Side-chain changes in a minibinder against YdeP

The target is YdeP, a protein from Bacteroidota, and the sequence used here may be a single domain of it. The site is a mostly helical surface, with aliphatic and aromatic side chains flanked by charged ones.

Target sequence: MEVEHKKRLITYNDKSFSCTTSIAMEFIGGKWKSVILIYLTSGKKRYNELYKLISTITERTLSLQLKQLEKDGLITRRVYTKKPPLKVEYALTPFGETLSPVLHAIAEWGQVVAKEKGEIIE

The binder has 66 residues and lays two helices, joined by a loop, against this surface.

Starting binder sequence: SSEQPMRRFQIMMEIFMGALQMIIDEAKKPGGMSPKLAMKPAQKLVKAFQEMMKLMMKMAEKWMKQ

Here is the predicted structure of the unmutated complex.
Amino acid sequence: MEVEHKKRLITYNDKSFSCTTSIAMEFIGGKWKSVILIYLTSGKKRYNELYKLISTITERTLSLQLKQLEKDGLITRRVYTKKPPLKVEYALTPFGETLSPVLHAIAEWGQVVAKEKGEIIE
Amino acid sequence: SSEQPMRRFQIMMEIFMGALQMIIDEAKKPGGMSPKLAMKPAQKLVKAFQEMMKLMMKMAEKWMKQ
Repeated sequence: MEVEHKKRLITYNDKSFSCTTSIAMEFIGGKWKSVILIYLTSGKKRYNELYKLISTITERTLSLQLKQLEKDGLITRRVYTKKPPLKVEYALTPFGETLSPVLHAIAEWGQVVAKEKGEIIE
Repeated sequence: SSEQPMRRFQIMMEIFMGALQMIIDEAKKPGGMSPKLAMKPAQKLVKAFQEMMKLMMKMAEKWMKQ
């Protein structure tokens, strides 16, 4: 299920979002936010899990997007440890979960685009 | 964090408009997704937006009481 941008992401019934979501989200103003939120629809994730799933994102960009999503009330940030190194986990808030239908529609569109244009045509 | 109805509405609209624009752009590209293949995702997007608007109206009513 974990995917890199170059990986075949349709895997038919597999819900791999990173590559297809990136393909589908070629527009400005929400690419990273939508990708992050889509990944969180499958459950809470640690920072490093998100970084690994979104292979084209930089750590600086990921941190900034997560801070903005938290500020906007879409995700929660939970610290498991009290002492460094801090282990941090992110999850959708109830408000963030209301976006799941749209987020899933975006991901499905990305899967259709990937199948039509992408890695499965060898 | 922010519970302001205006900010939440902005976020919902940003995500929806971005998704809609994404579908429009792909349909206009040479060699892009055919309109037939885009129909089902577009229908899901519209229905999903209707559900989000319904939930946003409920949240806005609750926040107006603050």

All structures and binding outcomes here come from computation, not measurement. Each round mutates the working design, meaning the best binder so far, and is judged against it.

Round 1. With M59->V, predicted affinity falls. M59, on the binder's second helix, rests against target F95, whereas the valine variant cannot be placed reliably on the target. A shorter, branched side chain may support that contact poorly in this sequence, but there is no dependable structure to check. The starting sequence remains the working design.

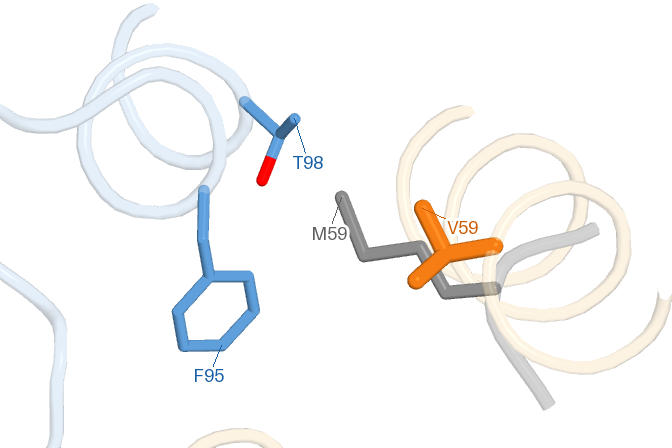
M59->V overlaid on the earlier pose near target F95 and T98, with the old side chain gray, the new one orange and target residues blue. Here and below, any dashes link polar atoms that lie close in one sampled model; the text goes by what most predictions agree on, which may be fewer bonds.

Round 2. G18->M leaves predicted binding about the same. The glycine, on the first helix, has no steady partner, and methionine reaches target F27 and G30. Meanwhile binder K44 stops packing against target E108. The new contacts bring no net benefit, and G18 stays.

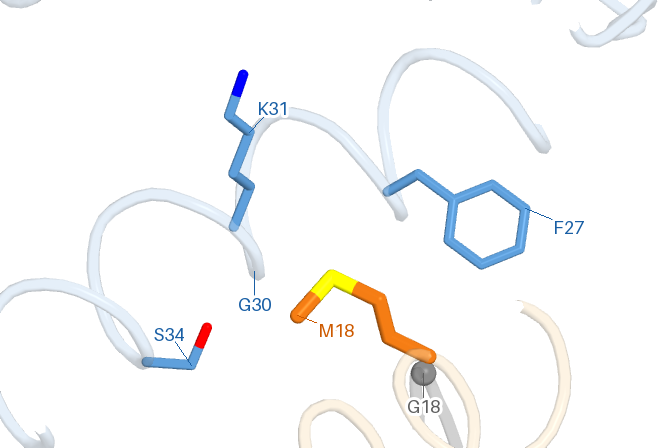
G18->M near target F27, G30, K31 and S34, with the old binder overlaid on the new pose.

Round 3. M22->R is disfavored by the calculation. From the first helix, methionine sits among target A24, F27 and W109, while the arginine variant has no well-defined binding mode. Placing a charge in such nonpolar surroundings is probably costly, and methionine is retained.

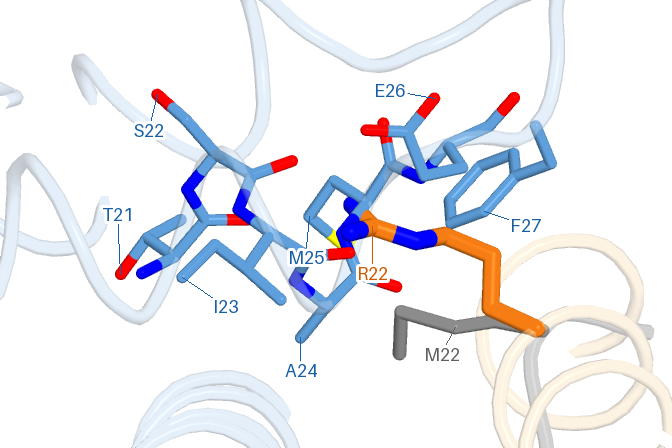
M22->R overlaid on the earlier pose beside target residues T21 through F27.

Round 4. Predicted binding is weaker with G31->L. This loop glycine hydrogen-bonds through its backbone to target K117, and with leucine the binder's position becomes uncertain. Glycine allows backbone angles that leucine adopts poorly, so the loop may need it to hold its shape. The mutation is dropped.

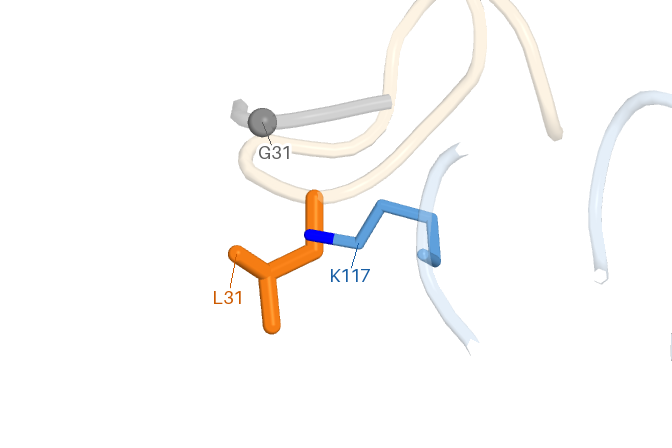
G31->L overlaid on the earlier pose near target K117.

Round 5. With M56->F, predicted affinity rises. Neither side chain at this second-helix position makes a steady target contact here, and the only addition is far away, between binder M33 and target E116. The ring might improve the binder's internal packing, but the contacts do not explain the result. F56 enters the working design.

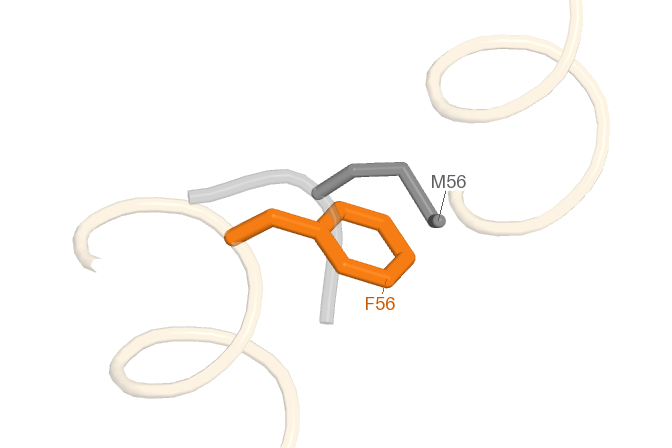
M56->F, with no target residue close enough to be drawn.

Round 6. R8->A is strongly favored by the calculation. Arginine, on the first helix, lies against target F95, while alanine only grazes target D72, L74 and F95. Its neighbors rearrange: binder P5 meets target F95, and binder M12 trades that ring for target L74 and T98. Binder I11 also leaves the ring, and binder M33 leaves target W109. Removing a long, charged side chain plausibly lets the helix settle better on this largely nonpolar patch. A8 is carried forward with F56.

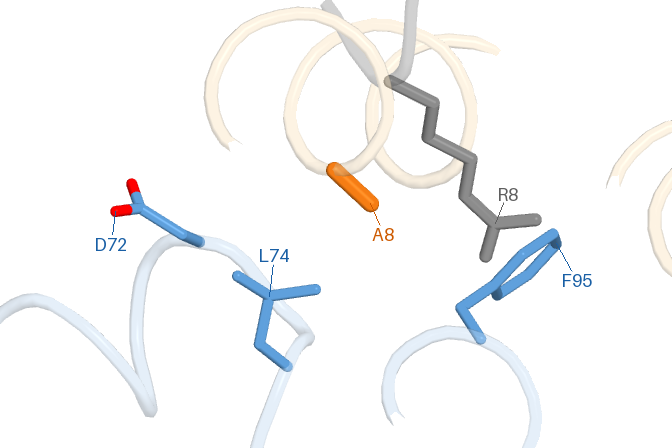
R8->A with target D72, L74 and F95.

Round 7. A60->E lowers predicted affinity. Both residues only brush target F95 from the second helix, so the contacts offer no clear cause. A carboxylate may be unwelcome so near a hydrophobic patch. The working design keeps alanine.

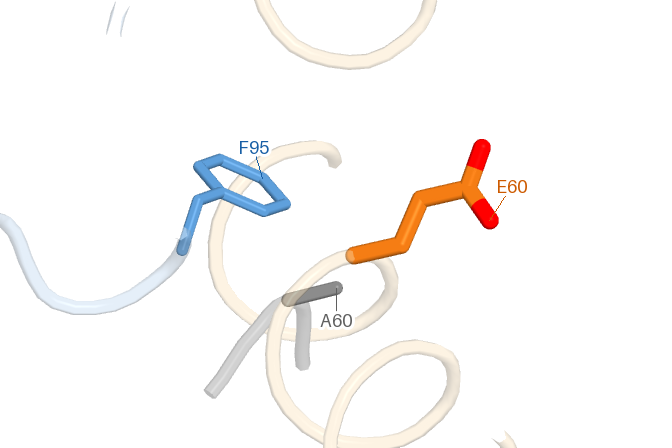
A60->E beside target F95.

Round 8. For L45->F, predicted binding is much weaker. Leucine, on the second helix, lightly touches target V102, A105 and I106, and phenylalanine presses against the latter two. Binder L37 gains target E116, but binder R7 and M12 lose their packing on target D72 and L74, respectively. The ring may act as a wedge that shifts the first helix, and L45 stays.

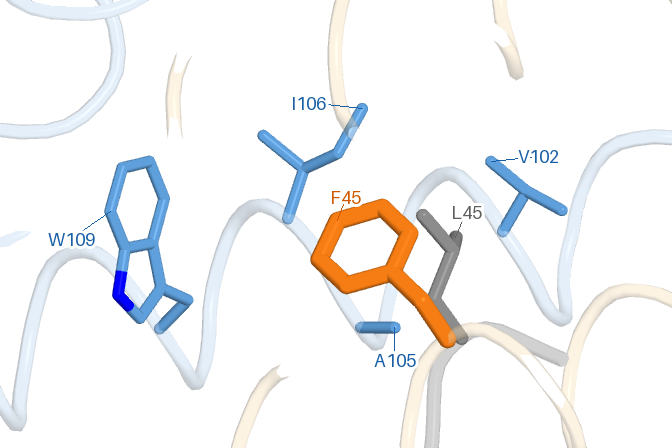
L45->F with target V102, A105, I106 and W109.

Round 9. P5->M makes predicted affinity fall sharply. Either residue lies against target F95, and the variant even adds contacts: binder A8 with target L74, binder M33 with target W109, and a hydrogen bond from binder E26 to target Y12. None of this accounts for the loss. Proline's rigidity may matter near the start of the first helix, and it is kept.

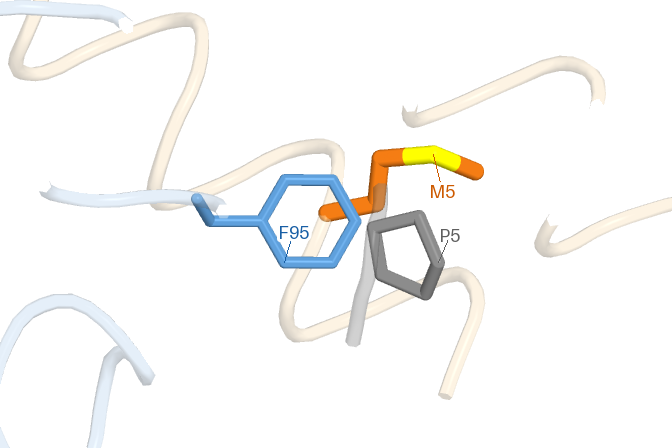
P5->M beside target F95.

Round 10. K29->Q/A48->F is strongly disfavored by the calculation. In the working design, loop residue K29 sits near the like charge of target K117, and binder A48 fits against target P101 and V102. The double mutant has no reliable placement. Removing a repulsion should be harmless, which makes crowding by phenylalanine the likelier cause, but the two effects are not separated. Neither mutation is kept.

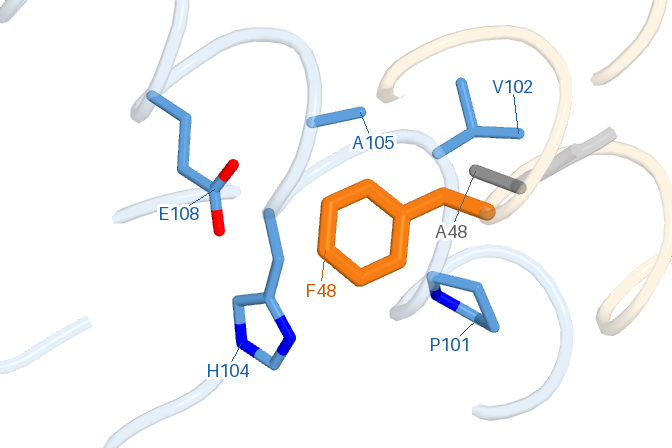
A48->F overlaid on the earlier pose near target P101, V102, H104, A105 and E108.

Round 11. With K44->E, predicted affinity falls steeply. The lysine, on the second helix, forms a salt bridge with target E108, whereas glutamate merely skims target A105. Binder M52 gains target T98, and binder M12 loses target L74. Replacing an attractive pair with two negative charges is the natural explanation, and K44 remains.

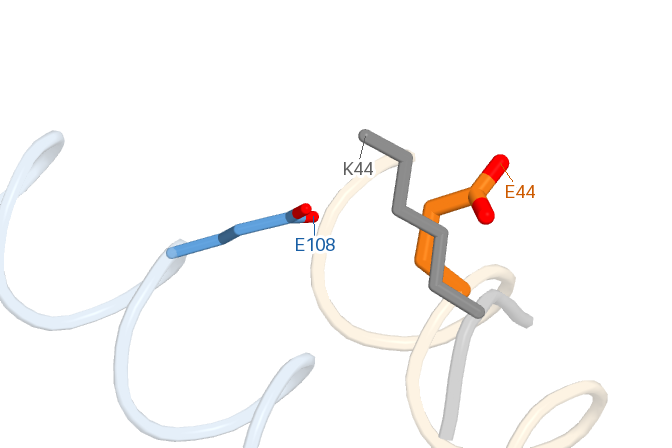
K44->E beside target E108.

Round 12. L45->K/E51->I gives much weaker predicted binding. Binder L45 lies loosely over target V102, A105 and I106, and binder E51 leans on target P101. With both mutated, the calculation settles on no trustworthy complex. Lysine facing that nonpolar surface is a reasonable suspect, though the isoleucine may contribute. Both are set aside.

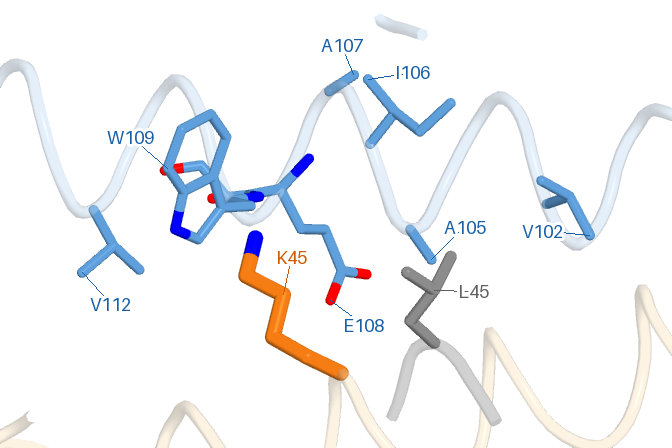
L45->K overlaid on the earlier pose near target V102, A105, I106 and W109.

Round 13. The calculation strongly disfavors M22->F. Methionine now contacts target I28, K31 and W109, while phenylalanine lies against target A24, F27, W109 and V113. Binder M33 also picks up target W109 and E116. Taken with the arginine result, this suggests that the position needs a side chain both nonpolar and flexible, so M22 stays.

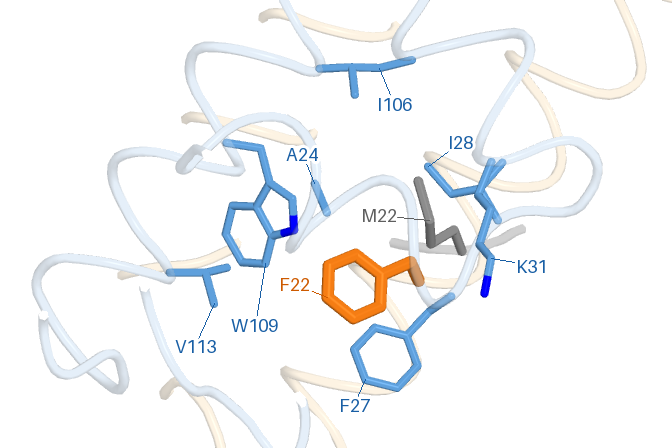
M22->F among target A24, F27, I28, K31, W109 and V113.

Round 14. After I11->Y, predicted binding is far weaker. Isoleucine, on the first helix, sits against target D72 and L74, and tyrosine keeps the latter but exchanges D72 for target K33. Binder M12 loses target L74 and T98, perhaps because the ring lifts this part of the helix. Farther along, binder E26 hydrogen-bonds to target Y12 and binder M33 gains target W109 and E116, evidently without compensating. Tyrosine is not kept.

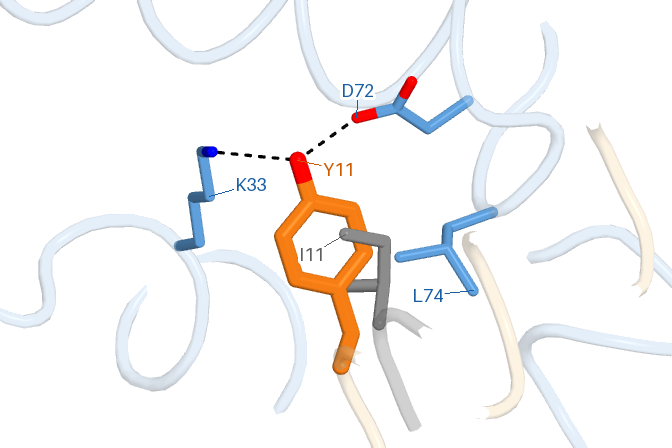
I11->Y with target K33, D72 and L74.

Round 15. With I11->T/M59->V, predicted binding is stronger. Threonine keeps isoleucine's packing on target D72 and L74 and adds a hydrogen bond to D72, a sensible match for a surface where polar meets nonpolar. Valine keeps the contacts methionine now makes with target P94 and F95 and adds T98. M59->V alone is disfavored in round 1, but that binder lacks A8 and F56, so neither mutation can take the credit here. Both enter the working design.

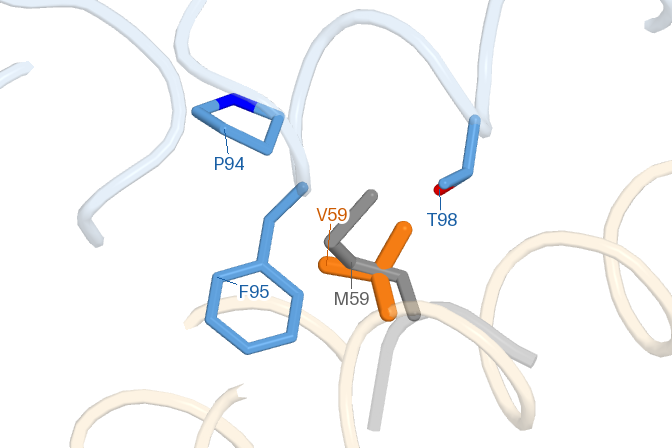
M59->V with target P94, F95 and T98.

Round 16. L45->Y lowers predicted affinity. Tyrosine turns leucine's glancing contacts with target V102, A105 and I106 into firm ones, and binder F16 gains target V102. As with phenylalanine, closer contact does not help, which suggests that an aromatic ring is too bulky here. Leucine is retained.

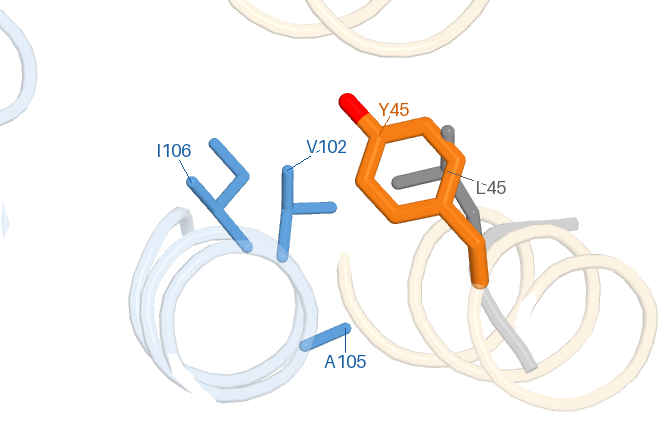
L45->Y with target V102, A105 and I106.

Round 17. Predicted affinity is essentially unchanged by E26->D. Both acids, late in the first helix, rest on target W109 and form a salt bridge with target K117. The shorter side chain apparently does the same job, and the working design keeps E26.

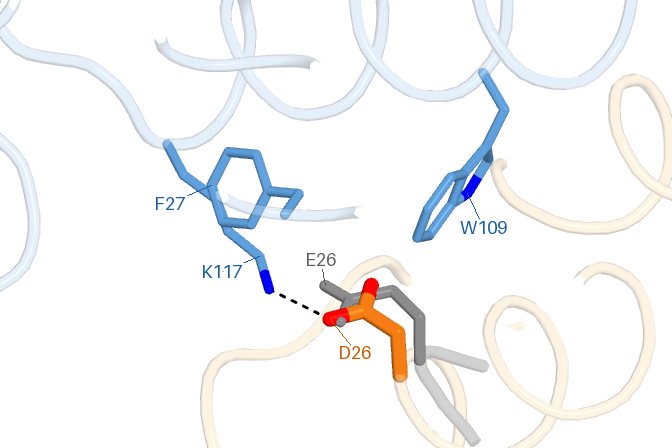
E26->D with target F27, W109 and K117.

The best design of the series carries R8->A/I11->T/M56->F/M59->V. Its predicted binding is much stronger than that of the starting sequence, and its interface is modelled with confidence.

Final binder sequence: SSEQPMRAFQTMMEIFMGALQMIIDEAKKPGGMSPKLAMKPAQKLVKAFQEMMKLFMKVAEKWMKQ

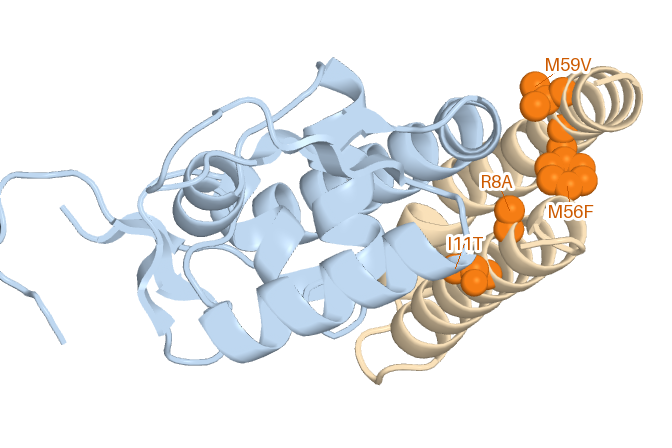
The whole final complex, with the target pale blue, the binder pale orange and side chains that differ from the start as orange spheres.

Against YdeP, the predictions favor a broad nonpolar face with polar partners at its margins. In the final model, target F95 is surrounded by binder P5, A8, F56, V59 and W63. Binder M12, I15, A19, A48, M52 and L55 cover the target helix from T98 to I106, while binder M22, I23, E26 and P41 gather around target W109.

Among the binder's polar positions, the calculation prefers lysine to glutamate at 44, opposite target E108, and accepts either acid at 26, opposite target K117. Threonine at 11 hydrogen-bonds to target D72 and is favored together with valine at 59. Elsewhere on the binder, the predictions favor a small residue at 8, proline at 5, flexible methionine at 22, glycine at 31, leucine at 45 and phenylalanine at 56.

They argue against aromatic rings at binder positions 11, 22 and 45, arginine at 8 or 22, and glutamate at 60. Bulk at 48 and charge at 45 are also suspect, though each appears only in a double mutant. Several larger side chains add contacts and still lower predicted affinity, so on this surface fit seems to matter more than the amount of contact.